# Reviewing a nanobody against a phage glutaredoxin-like protein

A phenylalanine on a loop, just ahead of a Cys-Pro-Lys-Cys motif, is the landmark of this site on a glutaredoxin-like protein from unclassified Caudoviricetes. The binder is a 120-residue nanobody, numbered sequentially rather than by an antibody scheme. All structures and binding outcomes here are computed, with no experiment behind them.

Target: MENTDNRYTLWTKEIGFCPKCMMAKQVLEANGVEFVERAIDSEENLAHLETFKSIGISSAPIITKGVTTDRLEVVSTGFEPDILAKL

Starting nanobody: QVQLVESGGGLVQAGGSLRLSCAASGSTSSIIFMGWYRQAPGKQREVVATSYITGMTYYADSVKGRFTISRDNDKNTVDLQMNNLKPEDTADYYCRAEDEYSTFENDGYWGQGTQVTVSS

The landmark, target Phe17, rests against the nanobody's framework residues Tyr37, Arg45 and Trp110. CDR1 and CDR2 cover target Pro19, Met22, Met23 and Phe79, while CDR3 reaches Lys13, Lys20 and a pocket beside Ser58. Each variant is compared with the current lead, initially the starting nanobody. Mutations are always in the binder.

## Asn106→Gln

This variant is predicted to bind about as well as the current lead and is not kept. Asn106 in CDR3 makes a backbone hydrogen bond to target Lys13. Gln106 has no steady contact, and binder Phe104 loses target Ile40, so both contacts appear dispensable.

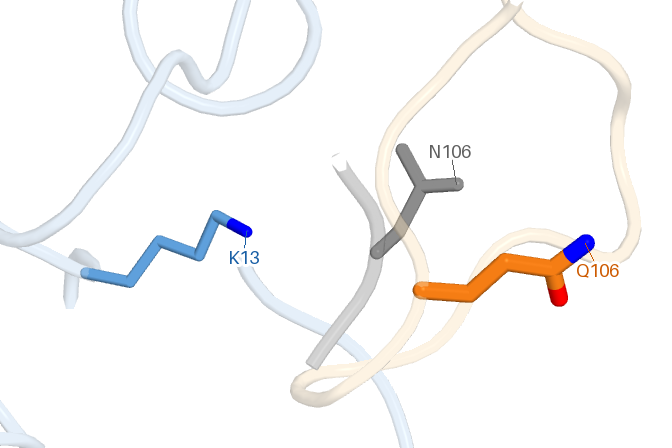
Asn106→Gln near target Lys13, with the old side chain gray, the new one orange and target residues blue. In every panel, a dashed line is a polar contact in that particular model; the description keeps to bonds found in a majority of the models.

## Phe33→Tyr

With Phe33→Tyr, we expect looser binding. Phe33 in CDR1 lies against target Pro19, Lys20, Met23 and Phe79, whereas the tyrosine variant cannot be placed with confidence. An added hydroxyl may be hard to accommodate on this largely nonpolar surface.

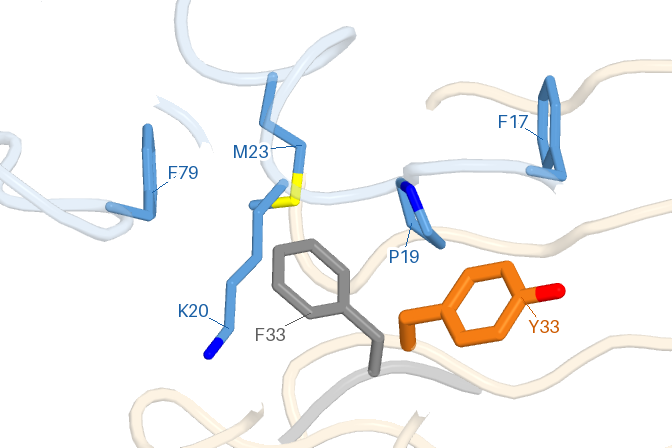
Phe33→Tyr beside target Pro19, Lys20, Met23 and Phe79.

## Phe104→Tyr

Modeling suggests that Phe104→Tyr costs affinity. Phe104 in CDR3 fills a pocket formed by target Ile40, Leu49, Lys53, Ile57 through Ala60, and Ile62, and its backbone hydrogen-bonds to that of Ser58. Tyrosine yields no reliable structure, perhaps because its hydroxyl would be buried without a partner.

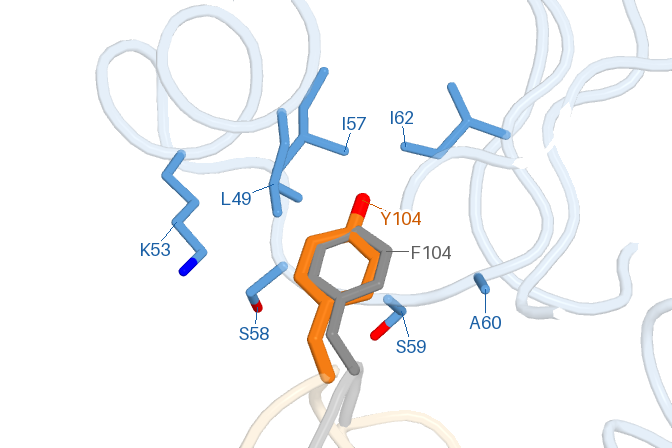
Phe104→Tyr among target Leu49, Lys53, Ile57, Ser58 and Ile62.

## Ser102→Asn

The predicted affinity of this variant falls behind the current lead. Ser102 in CDR3 hydrogen-bonds to target Lys20. Asparagine could do so in principle, but the modeled binding mode is uncertain, leaving the cause unclear.

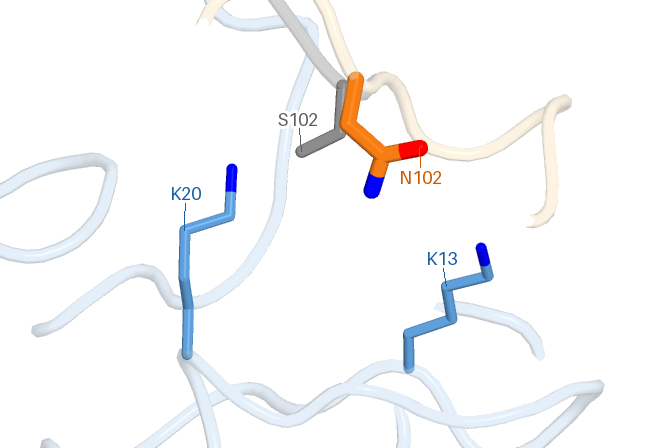
Ser102→Asn near target Lys13 and Lys20.

## Ser102→Glu

The computed verdict on Ser102→Glu is much improved binding. The serine's hydrogen bond to target Lys20 gives way to salt bridges with both Lys13 and Lys20. Glutamate has the reach and charge to span the two lysines, which plausibly explains the gain in this setting. This variant becomes the current lead.

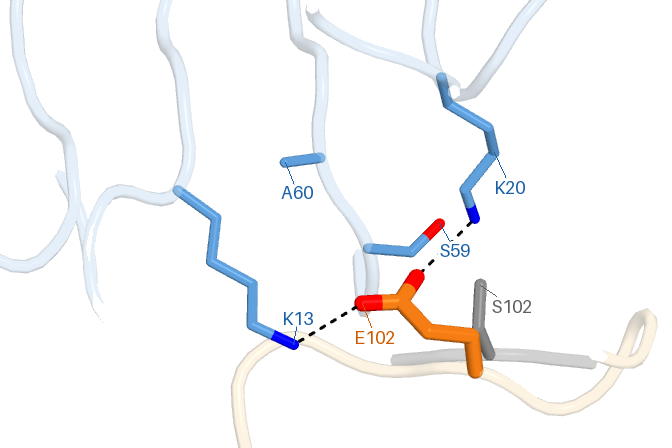
Ser102→Glu with target Lys13, Lys20, Ser59 and Ala60.

## Tyr52→Phe

This variant is predicted to be a far weaker binder than the current lead. Tyr52 in CDR2 leans on target Phe79, and without its hydroxyl the complex has no dependable pose. That nonpolar contact alone does not explain so large a loss.

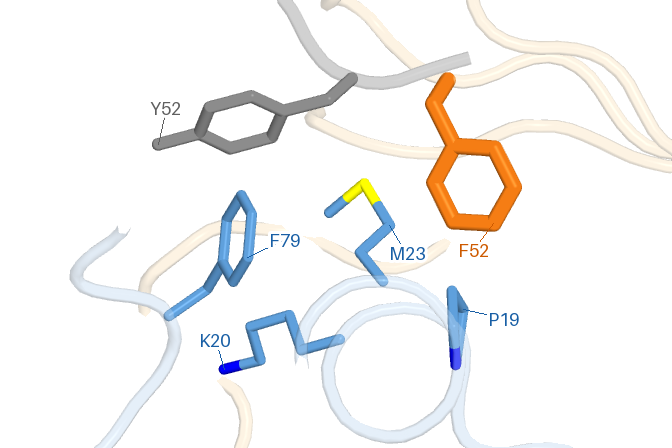
Tyr52→Phe near target Pro19, Lys20, Met23 and Phe79.

## Thr50→Phe

Introducing Thr50→Phe tightens predicted binding. Thr50 in CDR2 touches only target Pro19, while the ring also covers Met22 and Met23, whose flexible, nonpolar side chains suit an aromatic partner. This seems to outweigh the contacts lost between binder Tyr58 and Met23, and between binder Phe104 and target Lys53 and Ile57. Phe50 joins Glu102 in the current lead.

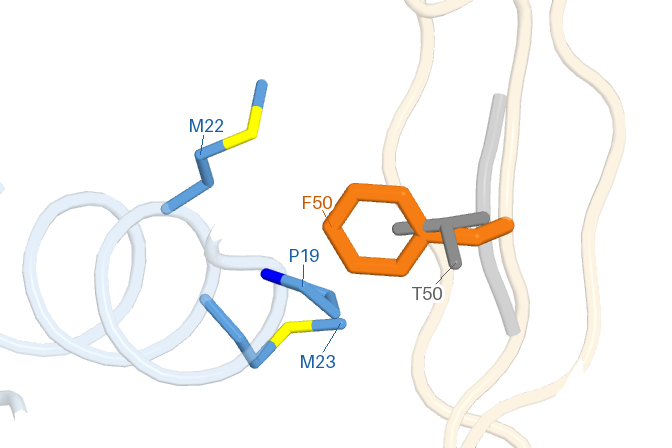
Thr50→Phe against target Pro19, Met22 and Met23.

## Phe104→Trp

In the model, Phe104→Trp leaves affinity about where it was. In this lead, Phe104 touches target Leu49 and Ser58 through Ala60. Tryptophan also reaches Ile40, Lys53 and Ile62 and adds hydrogen bonds to the Ile57 and Ser58 backbone, while binder Thr103 loses Ser58. The extra contacts bring no clear benefit, so Phe104 stays.

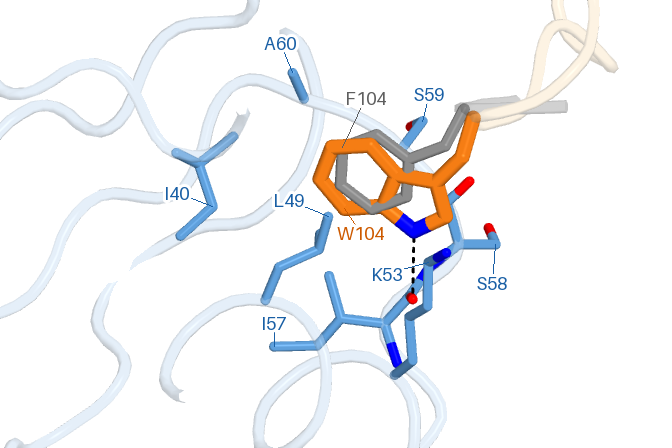
Phe104→Trp among target Ile40, Leu49, Lys53, Ile57 and Ser58.

## Tyr52→Phe alongside Phe50

This variant's computed affinity comes out far behind the current lead. Where Tyr52 touches target Phe79, Phe52 also reaches Pro19, Lys20 and Met23. Binder Phe33 loses Lys20 and Met23, binder Ile32 gains Lys20 and Phe79, and Val47 replaces Arg45 against target Phe17. The new ring may be intruding on Phe33's place and shifting the interface.

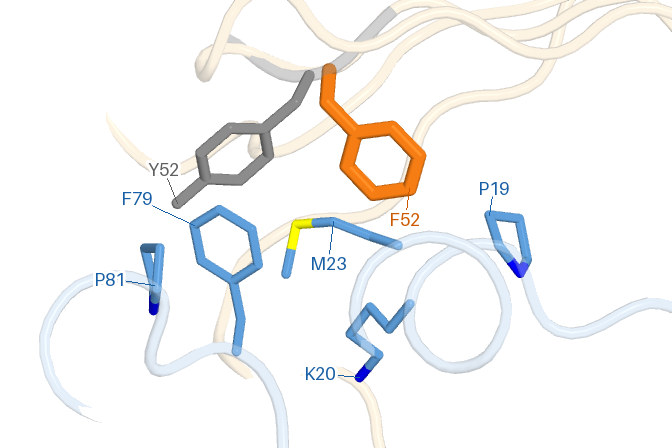
Tyr52→Phe with target Pro19, Lys20, Met23, Phe79 and Pro81.

## Glu98→Asp

The predicted verdict on Glu98→Asp is improved binding. Both side chains at this CDR3 position rest on target Pro19. Nearby, binder Glu100 gains a backbone hydrogen bond to target Lys20 and Phe104 gains target Ile57 and Ile62, although Glu102 loses both salt bridges and Val47 loses target Met22. The shorter acid may let the loop settle differently. Asp98 is carried forward with Phe50 and Glu102.

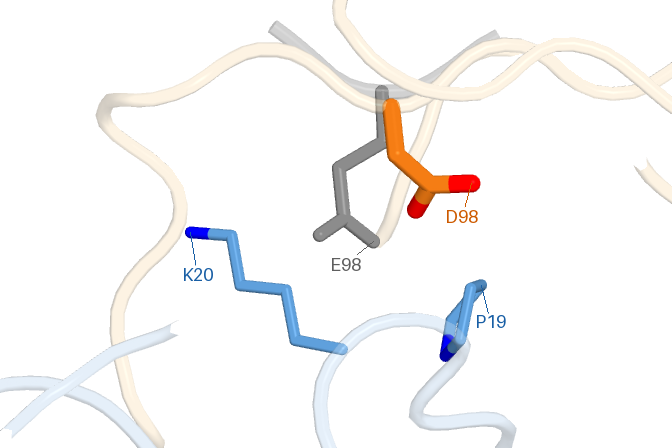
Glu98→Asp beside target Pro19 and Lys20.

## Phe104→Trp alongside Asp98

This variant is expected to bind much like the current lead. Phenylalanine now touches the whole pocket, and tryptophan meets the same residues while adding a hydrogen bond to the target's Ile57 backbone. That may be offset by binder Glu100 losing its bond to target Lys20 and Thr103 losing target Ser58. Phe104 is retained.

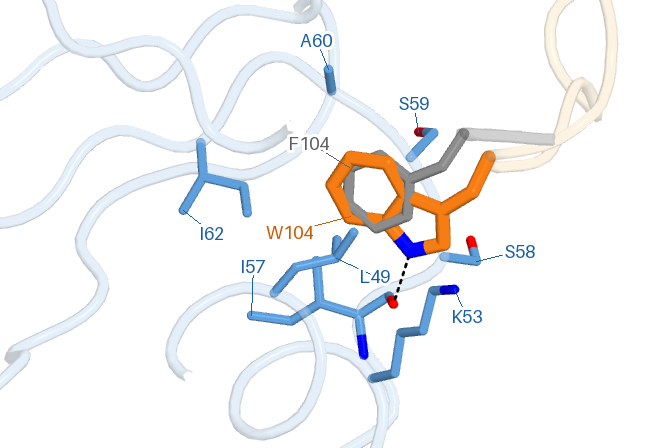
Phe104→Trp among target Leu49, Lys53, Ile57, Ser58 and Ile62.

## Tyr58→Ser

With Tyr58→Ser, we expect much looser binding. Tyr58 in CDR2 covers target Met22, whereas serine leaves it and hydrogen-bonds to target Gln26. A small polar contact apparently cannot replace a ring over the methionine.

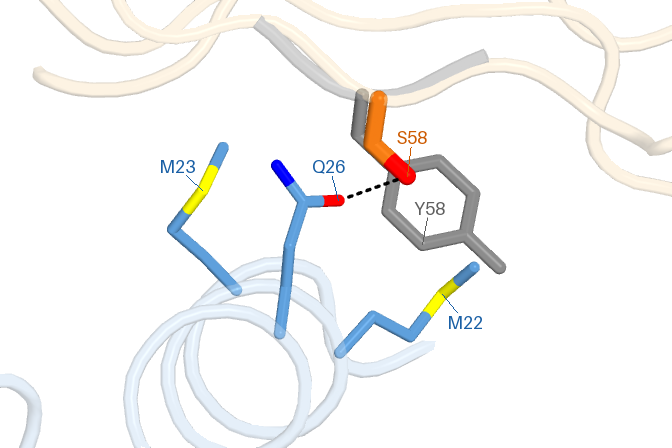
Tyr58→Ser near target Met22, Met23 and Gln26.

## Glu102→Gln

Modeling suggests that affinity holds steady upon Glu102→Gln. Both residues only graze target Lys20 and Ser59. With the salt bridges already absent in this lead, the charge seems to matter little. Glu102 stays.

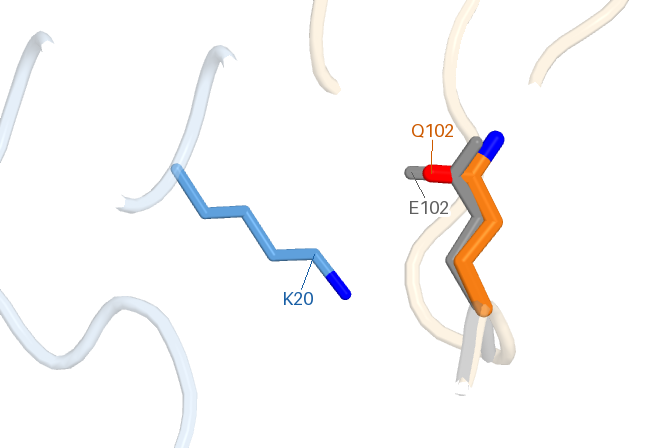
Glu102→Gln near target Lys20.

## Asp98→Tyr

The predicted affinity of this variant trails the current lead by a wide margin. Tyrosine, like aspartate, touches target Pro19, but binder Phe50 loses both methionines and Arg96 loses its hydrogen bond to the target's Phe17 backbone. Glu102 regains its salt bridges and Val47 regains target Met22, without rescuing the variant. The bulky ring probably disturbs the fit around Pro19.

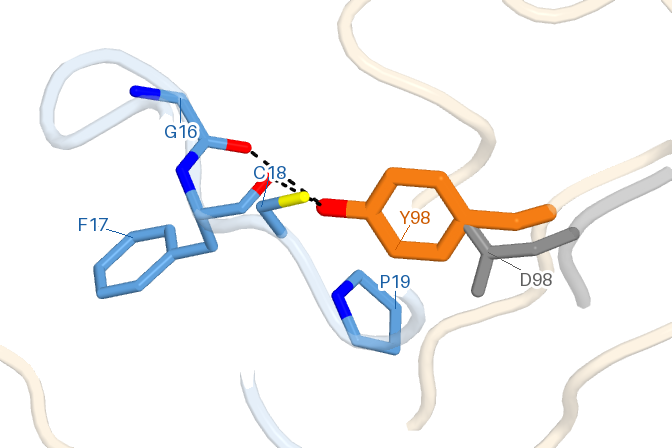
Asp98→Tyr beside target Gly16, Phe17, Cys18 and Pro19.

## Tyr52→Gly

The computed verdict on Tyr52→Gly is worsened binding. Tyr52 lies against target Phe79 and Pro81 in this lead, and glycine makes no lasting contact. Lost packing is a likely cause, though the larger penalties for phenylalanine in earlier leads show that a ring alone is not enough.

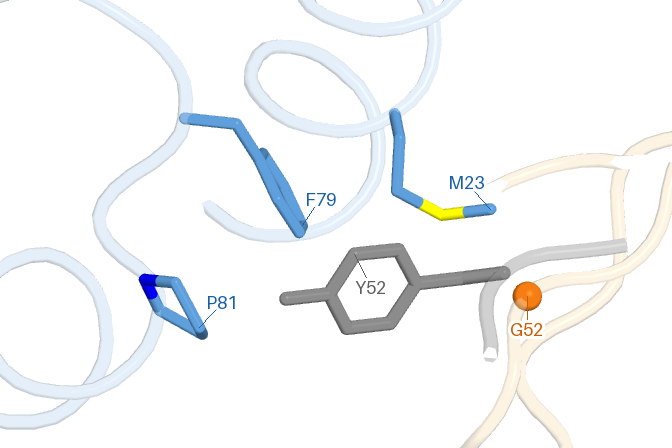
Tyr52→Gly near target Met23, Phe79 and Pro81.

## Phe50→Thr

This reversion is predicted to bind more weakly than the current lead. Phe50 covers target Pro19, Met22 and Met23, while threonine only brushes Pro19 and Met23. Binder Val47 picks up Met22, and Glu100 loses its bond to target Lys20. The ring thus appears to remain useful with Asp98 present.

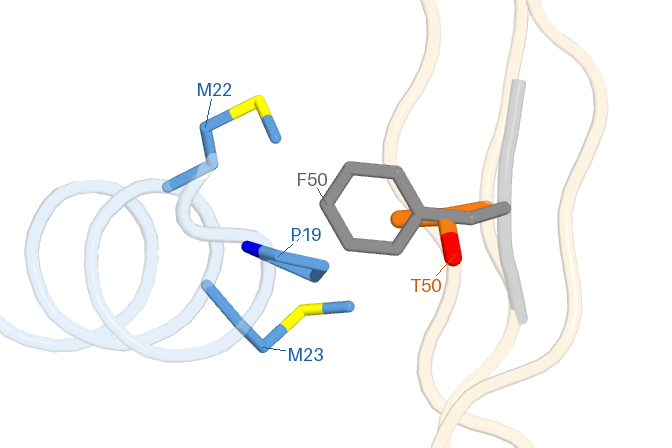
Phe50→Thr against target Pro19, Met22 and Met23.

## What the predictions favor

The best design carries Thr50→Phe/Glu98→Asp/Ser102→Glu. It is predicted to bind far better than the starting nanobody, with a confidently modeled interface.

Final nanobody: QVQLVESGGGLVQAGGSLRLSCAASGSTSSIIFMGWYRQAPGKQREVVAFSYITGMTYYADSVKGRFTISRDNDKNTVDLQMNNLKPEDTADYYCRADDEYETFENDGYWGQGTQVTVSS

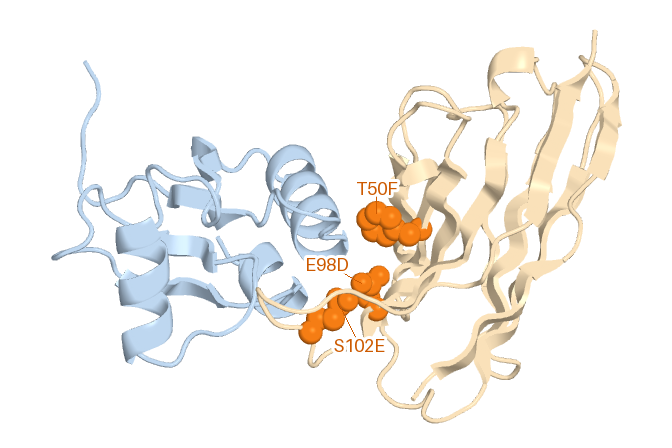
The final complex, with the target pale blue, the binder pale orange and the side chains that differ from the start as orange spheres.

The predictions favor aromatic cover over the target's Pro19, Met22, Met23, Phe79 and Pro81, supplied by phenylalanines at binder positions 33 and 50 and tyrosines at 52 and 58. The pocket beside target Ser58 takes phenylalanine or tryptophan at 104, with a backbone hydrogen bond in either case. Target Phe17 is held by binder Tyr37, Arg45, Arg96 and Trp110, though none of these was varied.

Beside target Pro19, short aspartate is preferred at 98. Glutamate at 102 is favored over serine where it can bridge target Lys13 and Lys20, but glutamine does as well once Asp98 is present.

The models argue against tyrosine at 33, 98 or 104, phenylalanine or glycine at 52, asparagine at 102, and small polar residues at 50 or 58. They reward an added contact most plausibly when the surrounding aromatic packing largely survives.